Scientist: What is the target?

Colleague: An Lrp/AsnC ligand binding domain-containing protein from Paracoccaceae, possibly just one domain of it. The site is a helix face and the strand beside it.

Scientist: Our binder is a nanobody, numbered sequentially rather than by an antibody scheme.

The target is: MECVFVQVRCVPGETYRVAEEIVQRELHSELYSTSGDFDLLLKMYIPSDTDIGLFINDNLRTIKGIERTLTTLTFNAF

The starting design is: QVQLVEYGGGSVQAGGYLRLSCVASGSIRGILRSGWYRQAPGKERELVASINIYGDIKYADSVKGRFTISRDNAKNTVYLQMNSLKPEDTAVYYCAALVENPLFEYYWGQGTQVTVSS

This is the structural model for those sequences.
């Protein structure tokens, strides 16, 4: 499993609908609302033999109400 | 920290009614969905009814037309009106809510027993 963080920007007024859908699809390890250019911070575990970009496009960005995502890969925990 | 507490369980004859309430307390930014689950002995926990922040409601097929979910957002309270109760409605009823603070997490109450005798 690979740990990634995804920042999610939502259509105005849709943040809670998007958050509920993320939780219902069980995509998250942790999910937070955030300030700034993005509305949500999503911690995910993705199977190591999977294309991360394709996984996010197919499983996350298909949720209605998402405008943009920004994925941060992790390498090691200290 | 968030706590959910159920009220209103008890014993009733078939055909009777009960009203459950669930009060959420603690540091809460928002409740995205709240509702009721039940678990009868030897069975898996099942959804009974839920309502999301937009007012969208889901019911289990087995309770449609008999049970009504509602909420009072000012009191962080969700209600379940249970009419025309049947012995097969006997279960422990759990309140559950998806809460933001700031982590989005499900919280569960300890459950309240509902017993419907024939």
């Amino acid at each position: 499993m690979e740990c990634v963080f995804v920042q999610v920007r939502c259509v105005p007024g849709e943040t809670y609908r998007v958050a509920e859908e993320i939780v219902q699809r069980e995509l998250h390890s942790e999910l937070y609302s955030t300030s700034g250019d993005f509305d949500l911070l999503l911690k995910m575990y993705i199977p190591s033999d999977t294309d991360i970009g394709l996984f996010i496009n197919d499983n996350l960005r298909t949720i209605k109400g998402i405008e943009r995502t920004l994925t941060t890969l992790t390498f090691n925990a200290f | 920290q968030v706590q959910l507490v159920e009220y209103g369980g008890g014993s009733v004859q078939a055909g009777g009614y009960l009203r459950l309430s669930c009060v959420a307390s603690g540091s809460i930014r928002g409740i995205l969905r709240s509702g009721w689950y039940r678990q009868a002995p030897g069975k898996e926990r099942e959804l009974v009814a839920s309502i999301n922040i937009y007012g969208d409601i889901k019911y289990a097929d087995s309770v449609k037309g008999r049970f009504t979910i509602s909420r009072d957002n000012a009191k962080n309270t969700v209600y379940l009106q249970m009419n025309s109760l049947k012995p097969e409605d006997t279960a422990v009823y759990y309140c559950a809510a998806l809460v933001e603070n700031p982590l989005f997490e499900y919280y569960w109450g300890q459950g309240t027993q509902v017993t419907v005798s024939s």

How do they meet?

Colleague: All structures and binding verdicts here come from computation, not experiment. The binder's Leu32 and Ile53 lie against the target's helix at Tyr16, while its Arg33 and Asp56 form salt bridges with Glu20 and Arg17. In CDR3, Phe104 spans helix and strand, hydrogen bonding backbone to backbone with target Leu31.

Scientist: What happens with G30S and L32A in CDR1, plus L103A and Y106L in CDR3?

Colleague: The set is predicted to be highly advantageous and becomes the parent, the design to beat. Ser30 grazes target Tyr16, as glycine did. Ala32 keeps Tyr16 but releases Ala19, Ala103 keeps only target Tyr32, and Leu106 gives up Val23. Meanwhile, binder Asn52 gains a hydrogen bond to Glu20. Smaller side chains may let the loops settle better, though no single swap can be credited.

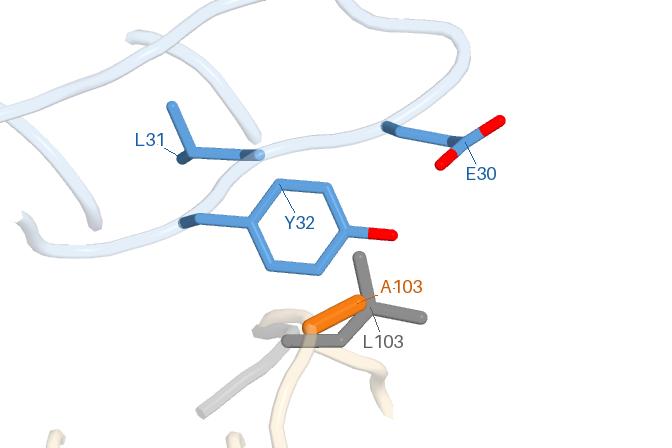
L103A beside target Glu30, Leu31 and Tyr32, with the old side chain gray, the new one orange and target residues blue. Here and below, any dashes link polar atoms that lie close in one sampled model; only those that persist from model to model count as bonds in the text.

Scientist: And N52D in CDR2 with A103L?

Colleague: That design is less likely to bind, by the model. Asp52 trades the hydrogen bond with target Glu20 for a salt bridge with Arg17. Leu103 regains target Glu30, but binder Pro102 slips off target Tyr32. Either swap could be responsible.

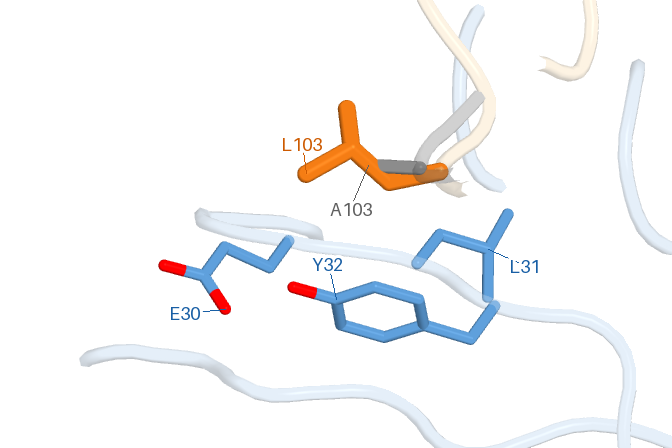
A103L near target Glu30, Leu31 and Tyr32.

Scientist: How about R29I, N52P, D56P and P102G?

Colleague: They are predicted to be severely damaging, with no reliable pose. In the parent, Arg29 brushes target Ser33, Asn52 and Asp56 hold Glu20 and Arg17, and Pro102 rests on target Tyr32. Prolines remove those polar groups and may distort CDR2, while glycine could loosen CDR3.

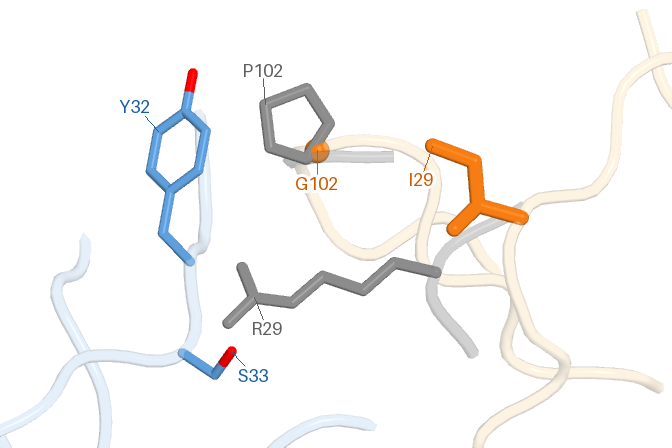
P102G and R29I with target Tyr32 and Ser33.

Scientist: What does D56S do alone?

Colleague: It makes binding less likely, by the model. This CDR2 aspartate pairs with target Arg17, whereas the shorter, uncharged serine finds no lasting partner. The salt bridge appears to matter in this pose.

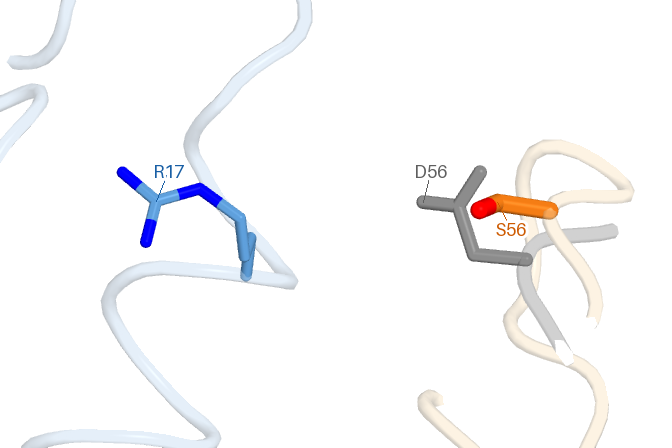
D56S next to target Arg17.

Scientist: And Y54T with A103P?

Colleague: The pair is predicted to be damaging. In CDR2, Tyr54 lies against target Gly13, Tyr16 and Arg17 and hydrogen bonds to the backbone there, all of which threonine loses. Pro103 still meets target Tyr32, but binder Glu100 loses its bond to Ser33's backbone. New contacts from binder Ser30 to Tyr16 apparently cannot compensate.

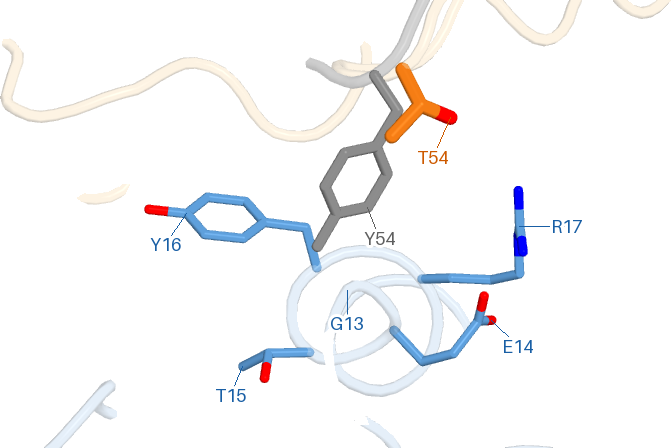
Y54T beside the target stretch from Gly13 to Arg17.

Scientist: What about N101L in CDR3?

Colleague: Binding becomes less likely, by the model. Neither side chain steadily touches the target, yet neighbouring Glu100 loses its hydrogen bond to the backbone of target Ser33. Perhaps the asparagine helps shape the loop.

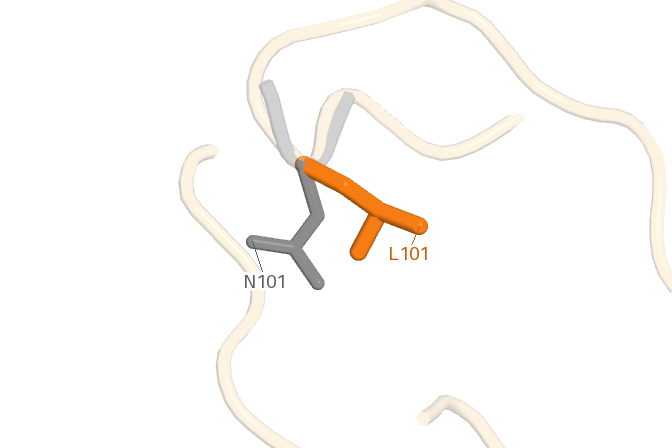
N101L, with no target residue close enough to draw.

Scientist: Suppose we combine R29S, A32L, D56N and A103P.

Colleague: That is predicted to be very damaging, and the pose becomes uncertain. The swaps remove the charge facing target Arg17 and the arginine near Ser33, add bulk against Tyr16, and stiffen the backbone beside target Tyr32. Their effects cannot be separated.

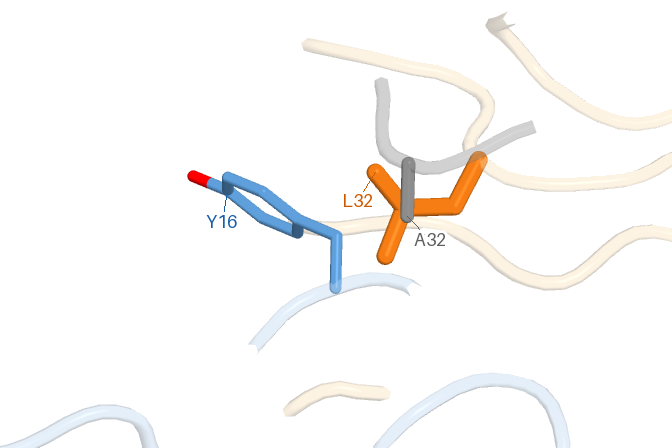
A32L next to target Tyr16.

Scientist: And Y54F with F104D?

Colleague: This design is far less likely to bind, by the model, which cannot place it confidently. Binder Phe104 nestles among target Tyr16, Ala19, Leu31, Tyr32 and Ser33, a largely nonpolar patch where burying aspartate should be costly. Phe54 also lacks the hydroxyl available for bonding to the target's backbone, so both may contribute.

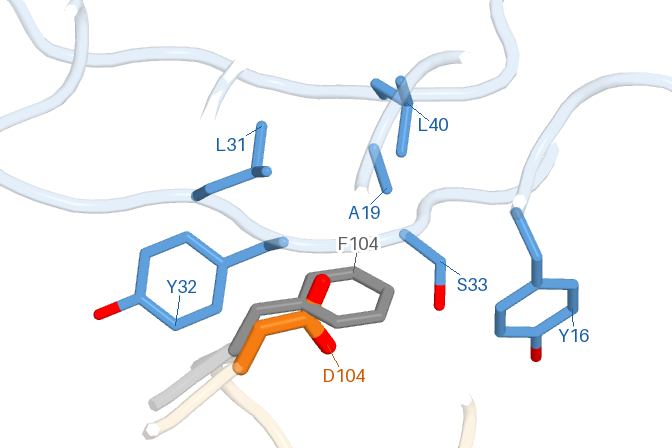
F104D laid onto the parent's pose, among target Tyr16, Ala19, Leu31, Tyr32, Ser33 and Leu40.

Scientist: What comes of R29S with N52D?

Colleague: Together they are predicted to be advantageous, giving a new parent. Ser29 drops arginine's faint contact with target Ser33, and the pose shifts. Asp52 leaves Glu20 to lie against target Tyr16, binder Arg33 gains Tyr16 and Arg17, and framework Tyr37 hydrogen bonds to Glu20. Binder Tyr54 lets go of Gly13 and Thr15. N52D fared worse alongside A103L, so its value may depend on its company.

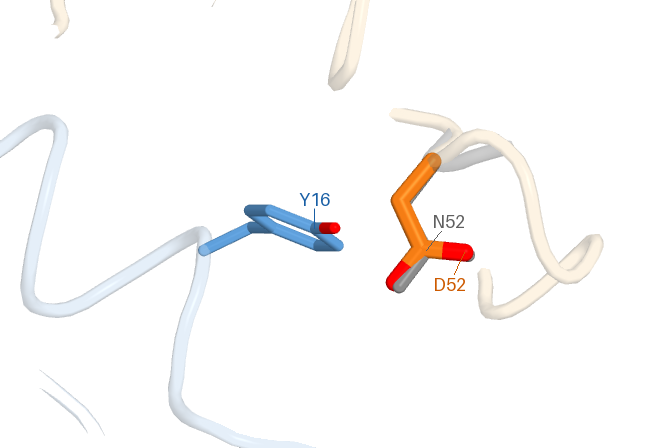
N52D near target Tyr16, with the old binder laid onto the new pose.

Scientist: And K58D in CDR2?

Colleague: It is more likely to bind, by the model, and is carried forward. Lysine's salt bridge with target Glu14 goes, but aspartate stays against Arg17, so removing a positive charge beside that arginine may be the benefit. Binder Ser50 also gains a hydrogen bond to Glu20, and Leu98 reaches Val23, though Tyr37 loses its bond to Gln24.

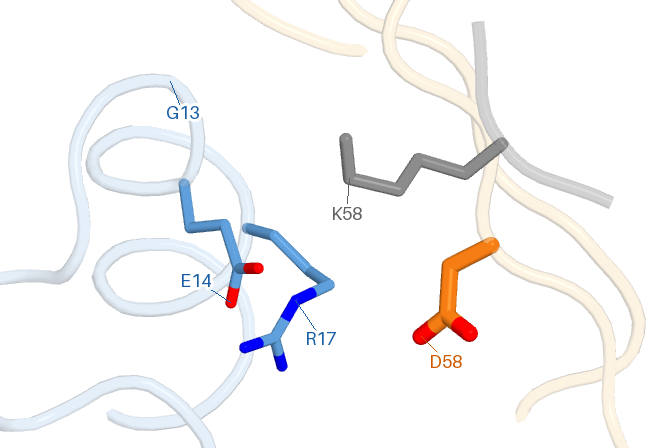
K58D with target Gly13, Glu14 and Arg17.

Scientist: How do A32L, D56N, E105K and L106T fare?

Colleague: They are predicted to be strongly damaging. Leu32 still meets target Tyr16, but positions 56 and 105 lose their faint contacts. Leu106 now covers target Val23 and Gln24, whereas threonine only skims Val23. Binder Arg33 also comes off Tyr16 and Arg17, and Tyr37 loses its Glu20 bond, suggesting a looser hold along the helix.

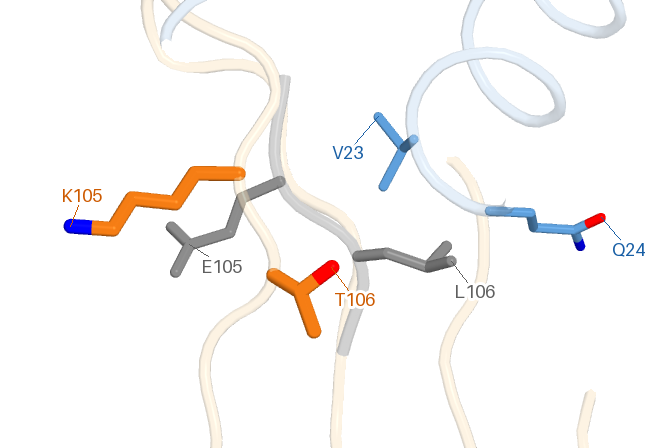
L106T and E105K near target Val23 and Gln24.

Scientist: What about D58E with L106W?

Colleague: Binding is much less likely, by the model. Glu58 leaves target Arg17, and tryptophan only brushes Glu20 and Val23, perhaps too bulky to sit where leucine does. Binder Asp52 gains a salt bridge with Arg17, but Arg33 and Tyr37 suffer the same losses as in the previous design.

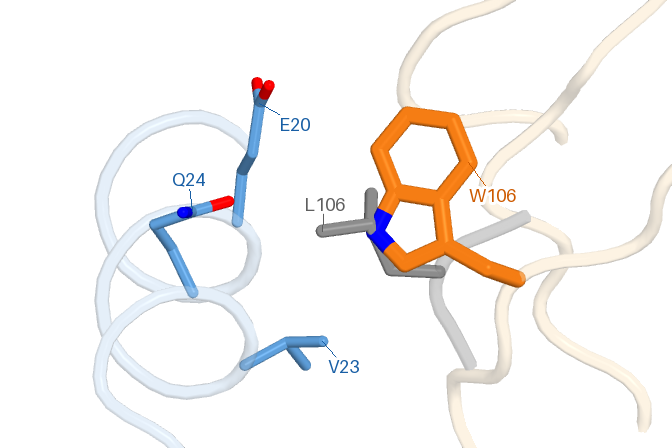
L106W beside target Glu20, Val23 and Gln24.

Scientist: And D52Q, D56S, D58P and L106Q?

Colleague: The prediction is that they are highly damaging, with no trustworthy pose. They strip three negative charges from CDR2, near target Tyr16 and Arg17, and put a polar group where leucine covers Val23. Either change could weaken the fit.

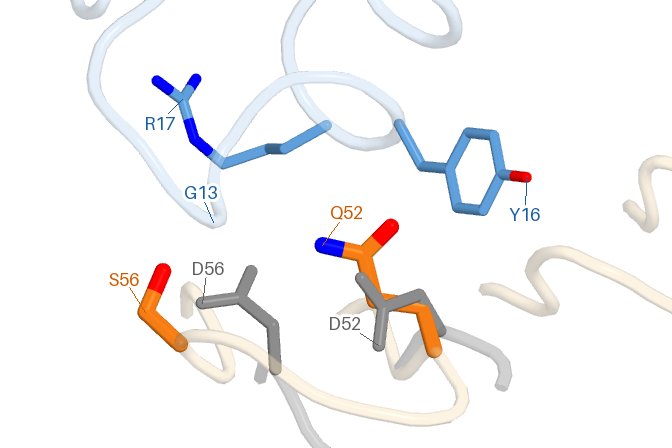
D52Q and D56S laid onto the parent's pose, near target Gly13, Tyr16 and Arg17.

Scientist: Take D58Y, E100Y, P102G and L106F.

Colleague: By the model, that design is far less likely to bind, and its placement is unresolved. Binder Glu100 normally hydrogen bonds to both the side chain and backbone of target Ser33, which tyrosine may not manage. Pro102's ring leaves target Tyr32, and larger aromatics could crowd Arg17 and Val23.

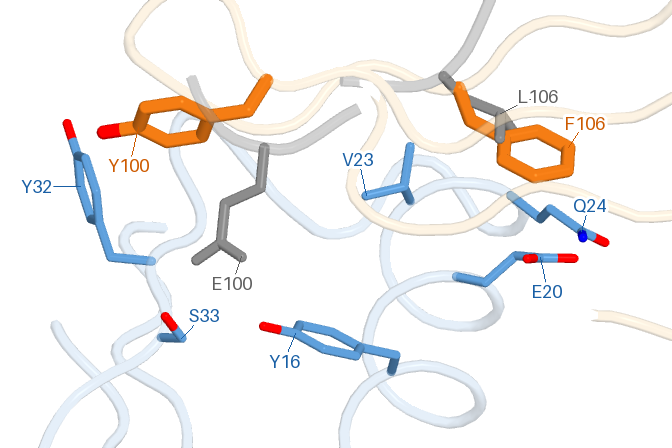
L106F and E100Y with target Tyr16, Glu20, Val23, Gln24, Tyr32 and Ser33.

Scientist: What does D56N do by itself?

Colleague: It is predicted to be tolerated, with no clear gain, so the parent stays. Asp56 only grazes target Gly13 and Arg17 here, and asparagine hydrogen bonds to Gly13's backbone. The charge seems dispensable now that the salt bridge of the earlier pose is gone.

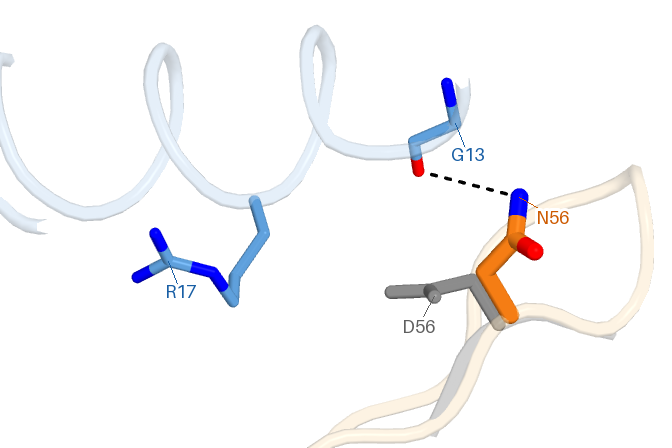
D56N near target Gly13 and Arg17.

Scientist: And S30G, A32L, D52S and L106D?

Colleague: That combination is predicted to be badly damaging and yields no dependable pose. Binder Ser30 has no steady contact to lose, but Ala32 and Asp52 both rest on target Tyr16. Aspartate at 106 would also put a charge against nonpolar Val23, a plausible part of the cost.

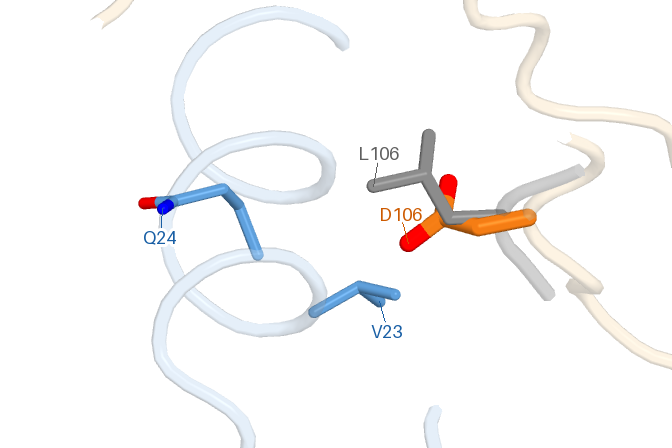
L106D laid onto the parent's pose, beside target Val23 and Gln24.

Scientist: How about A32I, R33Q, D56E and P102H?

Colleague: Binding is far less likely, by the model, and no convincing pose emerges. Binder Arg33 lies along target Tyr16 and Arg17 and forms a salt bridge with Glu20, which neutral glutamine cannot do. The other swaps enlarge side chains near target Tyr16, Gly13 and Tyr32, so arginine's loss may not be the only cause.

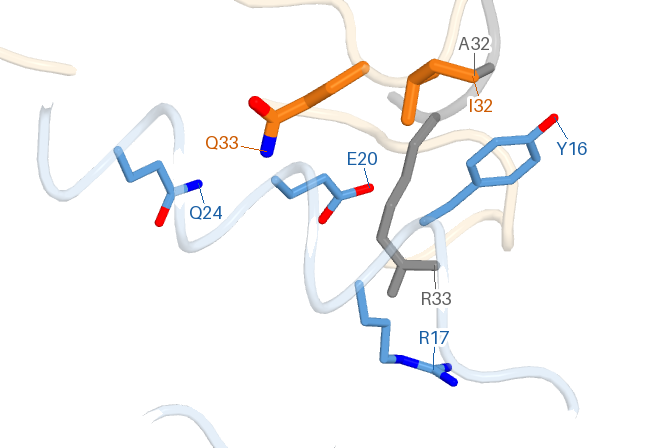
R33Q and A32I with target Tyr16, Arg17, Glu20 and Gln24.

Scientist: What of S50Y with D56L, both in CDR2?

Colleague: They are predicted to be damaging. Tyr50 keeps serine's hydrogen bond to target Glu20 and adds packing, while Leu56 only skims Gly13. Binder Tyr37 and Leu106 gain contacts, but Asp58 leaves Arg17 and Leu98 leaves Val23, reversing some of what came with K58D. The larger ring may nudge the binder aside.

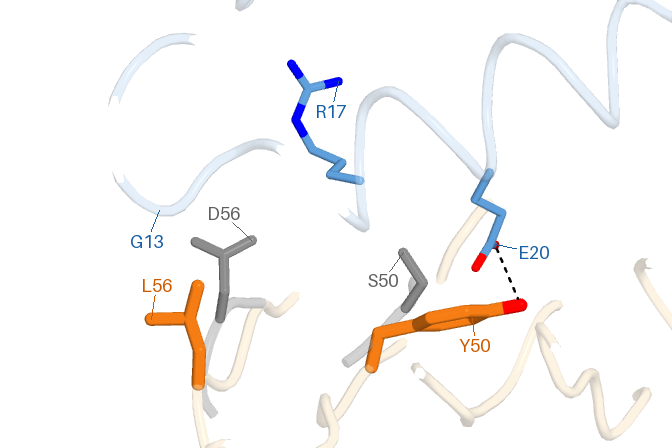
S50Y and D56L near target Gly13, Arg17 and Glu20.

Scientist: And A32M, R33K, P102S and L106V?

Colleague: This design is much less likely to bind, by the model, with no settled pose. Lysine keeps the charge facing target Glu20 but lacks arginine's broad, flat tip. Methionine adds bulk at Tyr16, serine removes the ring against target Tyr32, and valine shortens the reach toward Val23. Any could contribute.

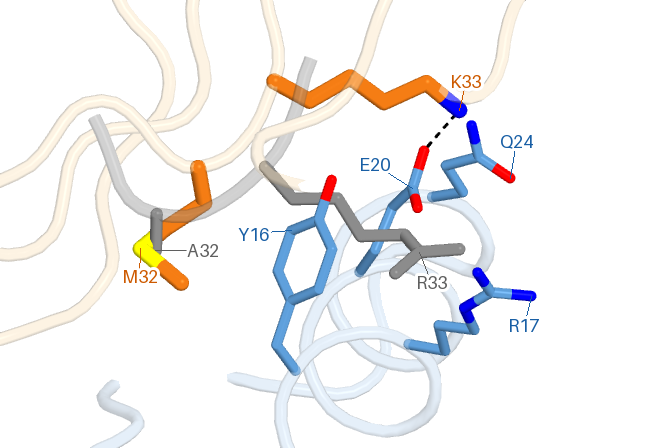
R33K and A32M with target Tyr16, Arg17, Glu20 and Gln24.

Scientist: Which design comes out best?

Colleague: The one carrying R29S, G30S, L32A, N52D, K58D, L103A and Y106L. Its modelled interface is confident, and it is predicted to be far more likely to bind than the start.

Its sequence is: QVQLVEYGGGSVQAGGYLRLSCVASGSISSIARSGWYRQAPGKERELVASIDIYGDIDYADSVKGRFTISRDNAKNTVYLQMNSLKPEDTAVYYCAALVENPAFELYWGQGTQVTVSS

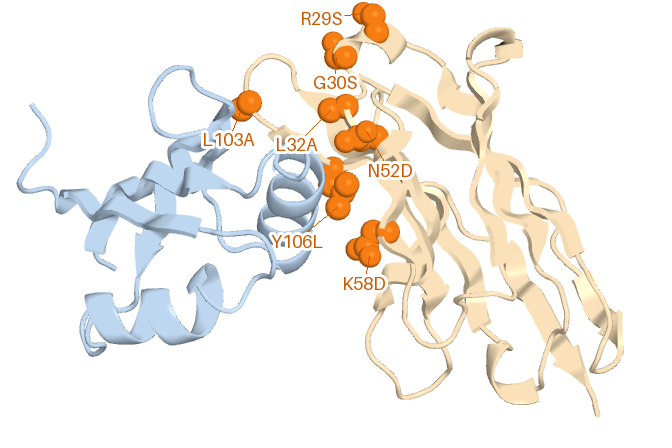
The whole final complex, target pale blue and binder pale orange, with side chains that differ from the start as orange spheres.

Scientist: So what does this target want from a binder?

Colleague: The predictions favor surrounding target Tyr16 with the binder's small Ala32, plus Asp52, Ile53 and Tyr54. Target Glu20 takes a salt bridge from Arg33 and hydrogen bonds from Tyr37 and Ser50, while Arg17 prefers aspartate to lysine at binder position 58. Leucines at 98 and 106 cover target Val23. Along the target's strand, the predictions favor aromatic Phe104 as an anchor, Glu100 bonding to Ser33, and compact Pro102 and Ala103 against Tyr32, with Asn101 apparently supporting the loop. Position 56 accepts aspartate or asparagine.

They disfavor bulk at binder positions 32 and 50, charge at 104, polar or aromatic residues at 106, prolines in CDR2 and replacing Arg33. Those warnings come from combined swaps, so each remains an inference.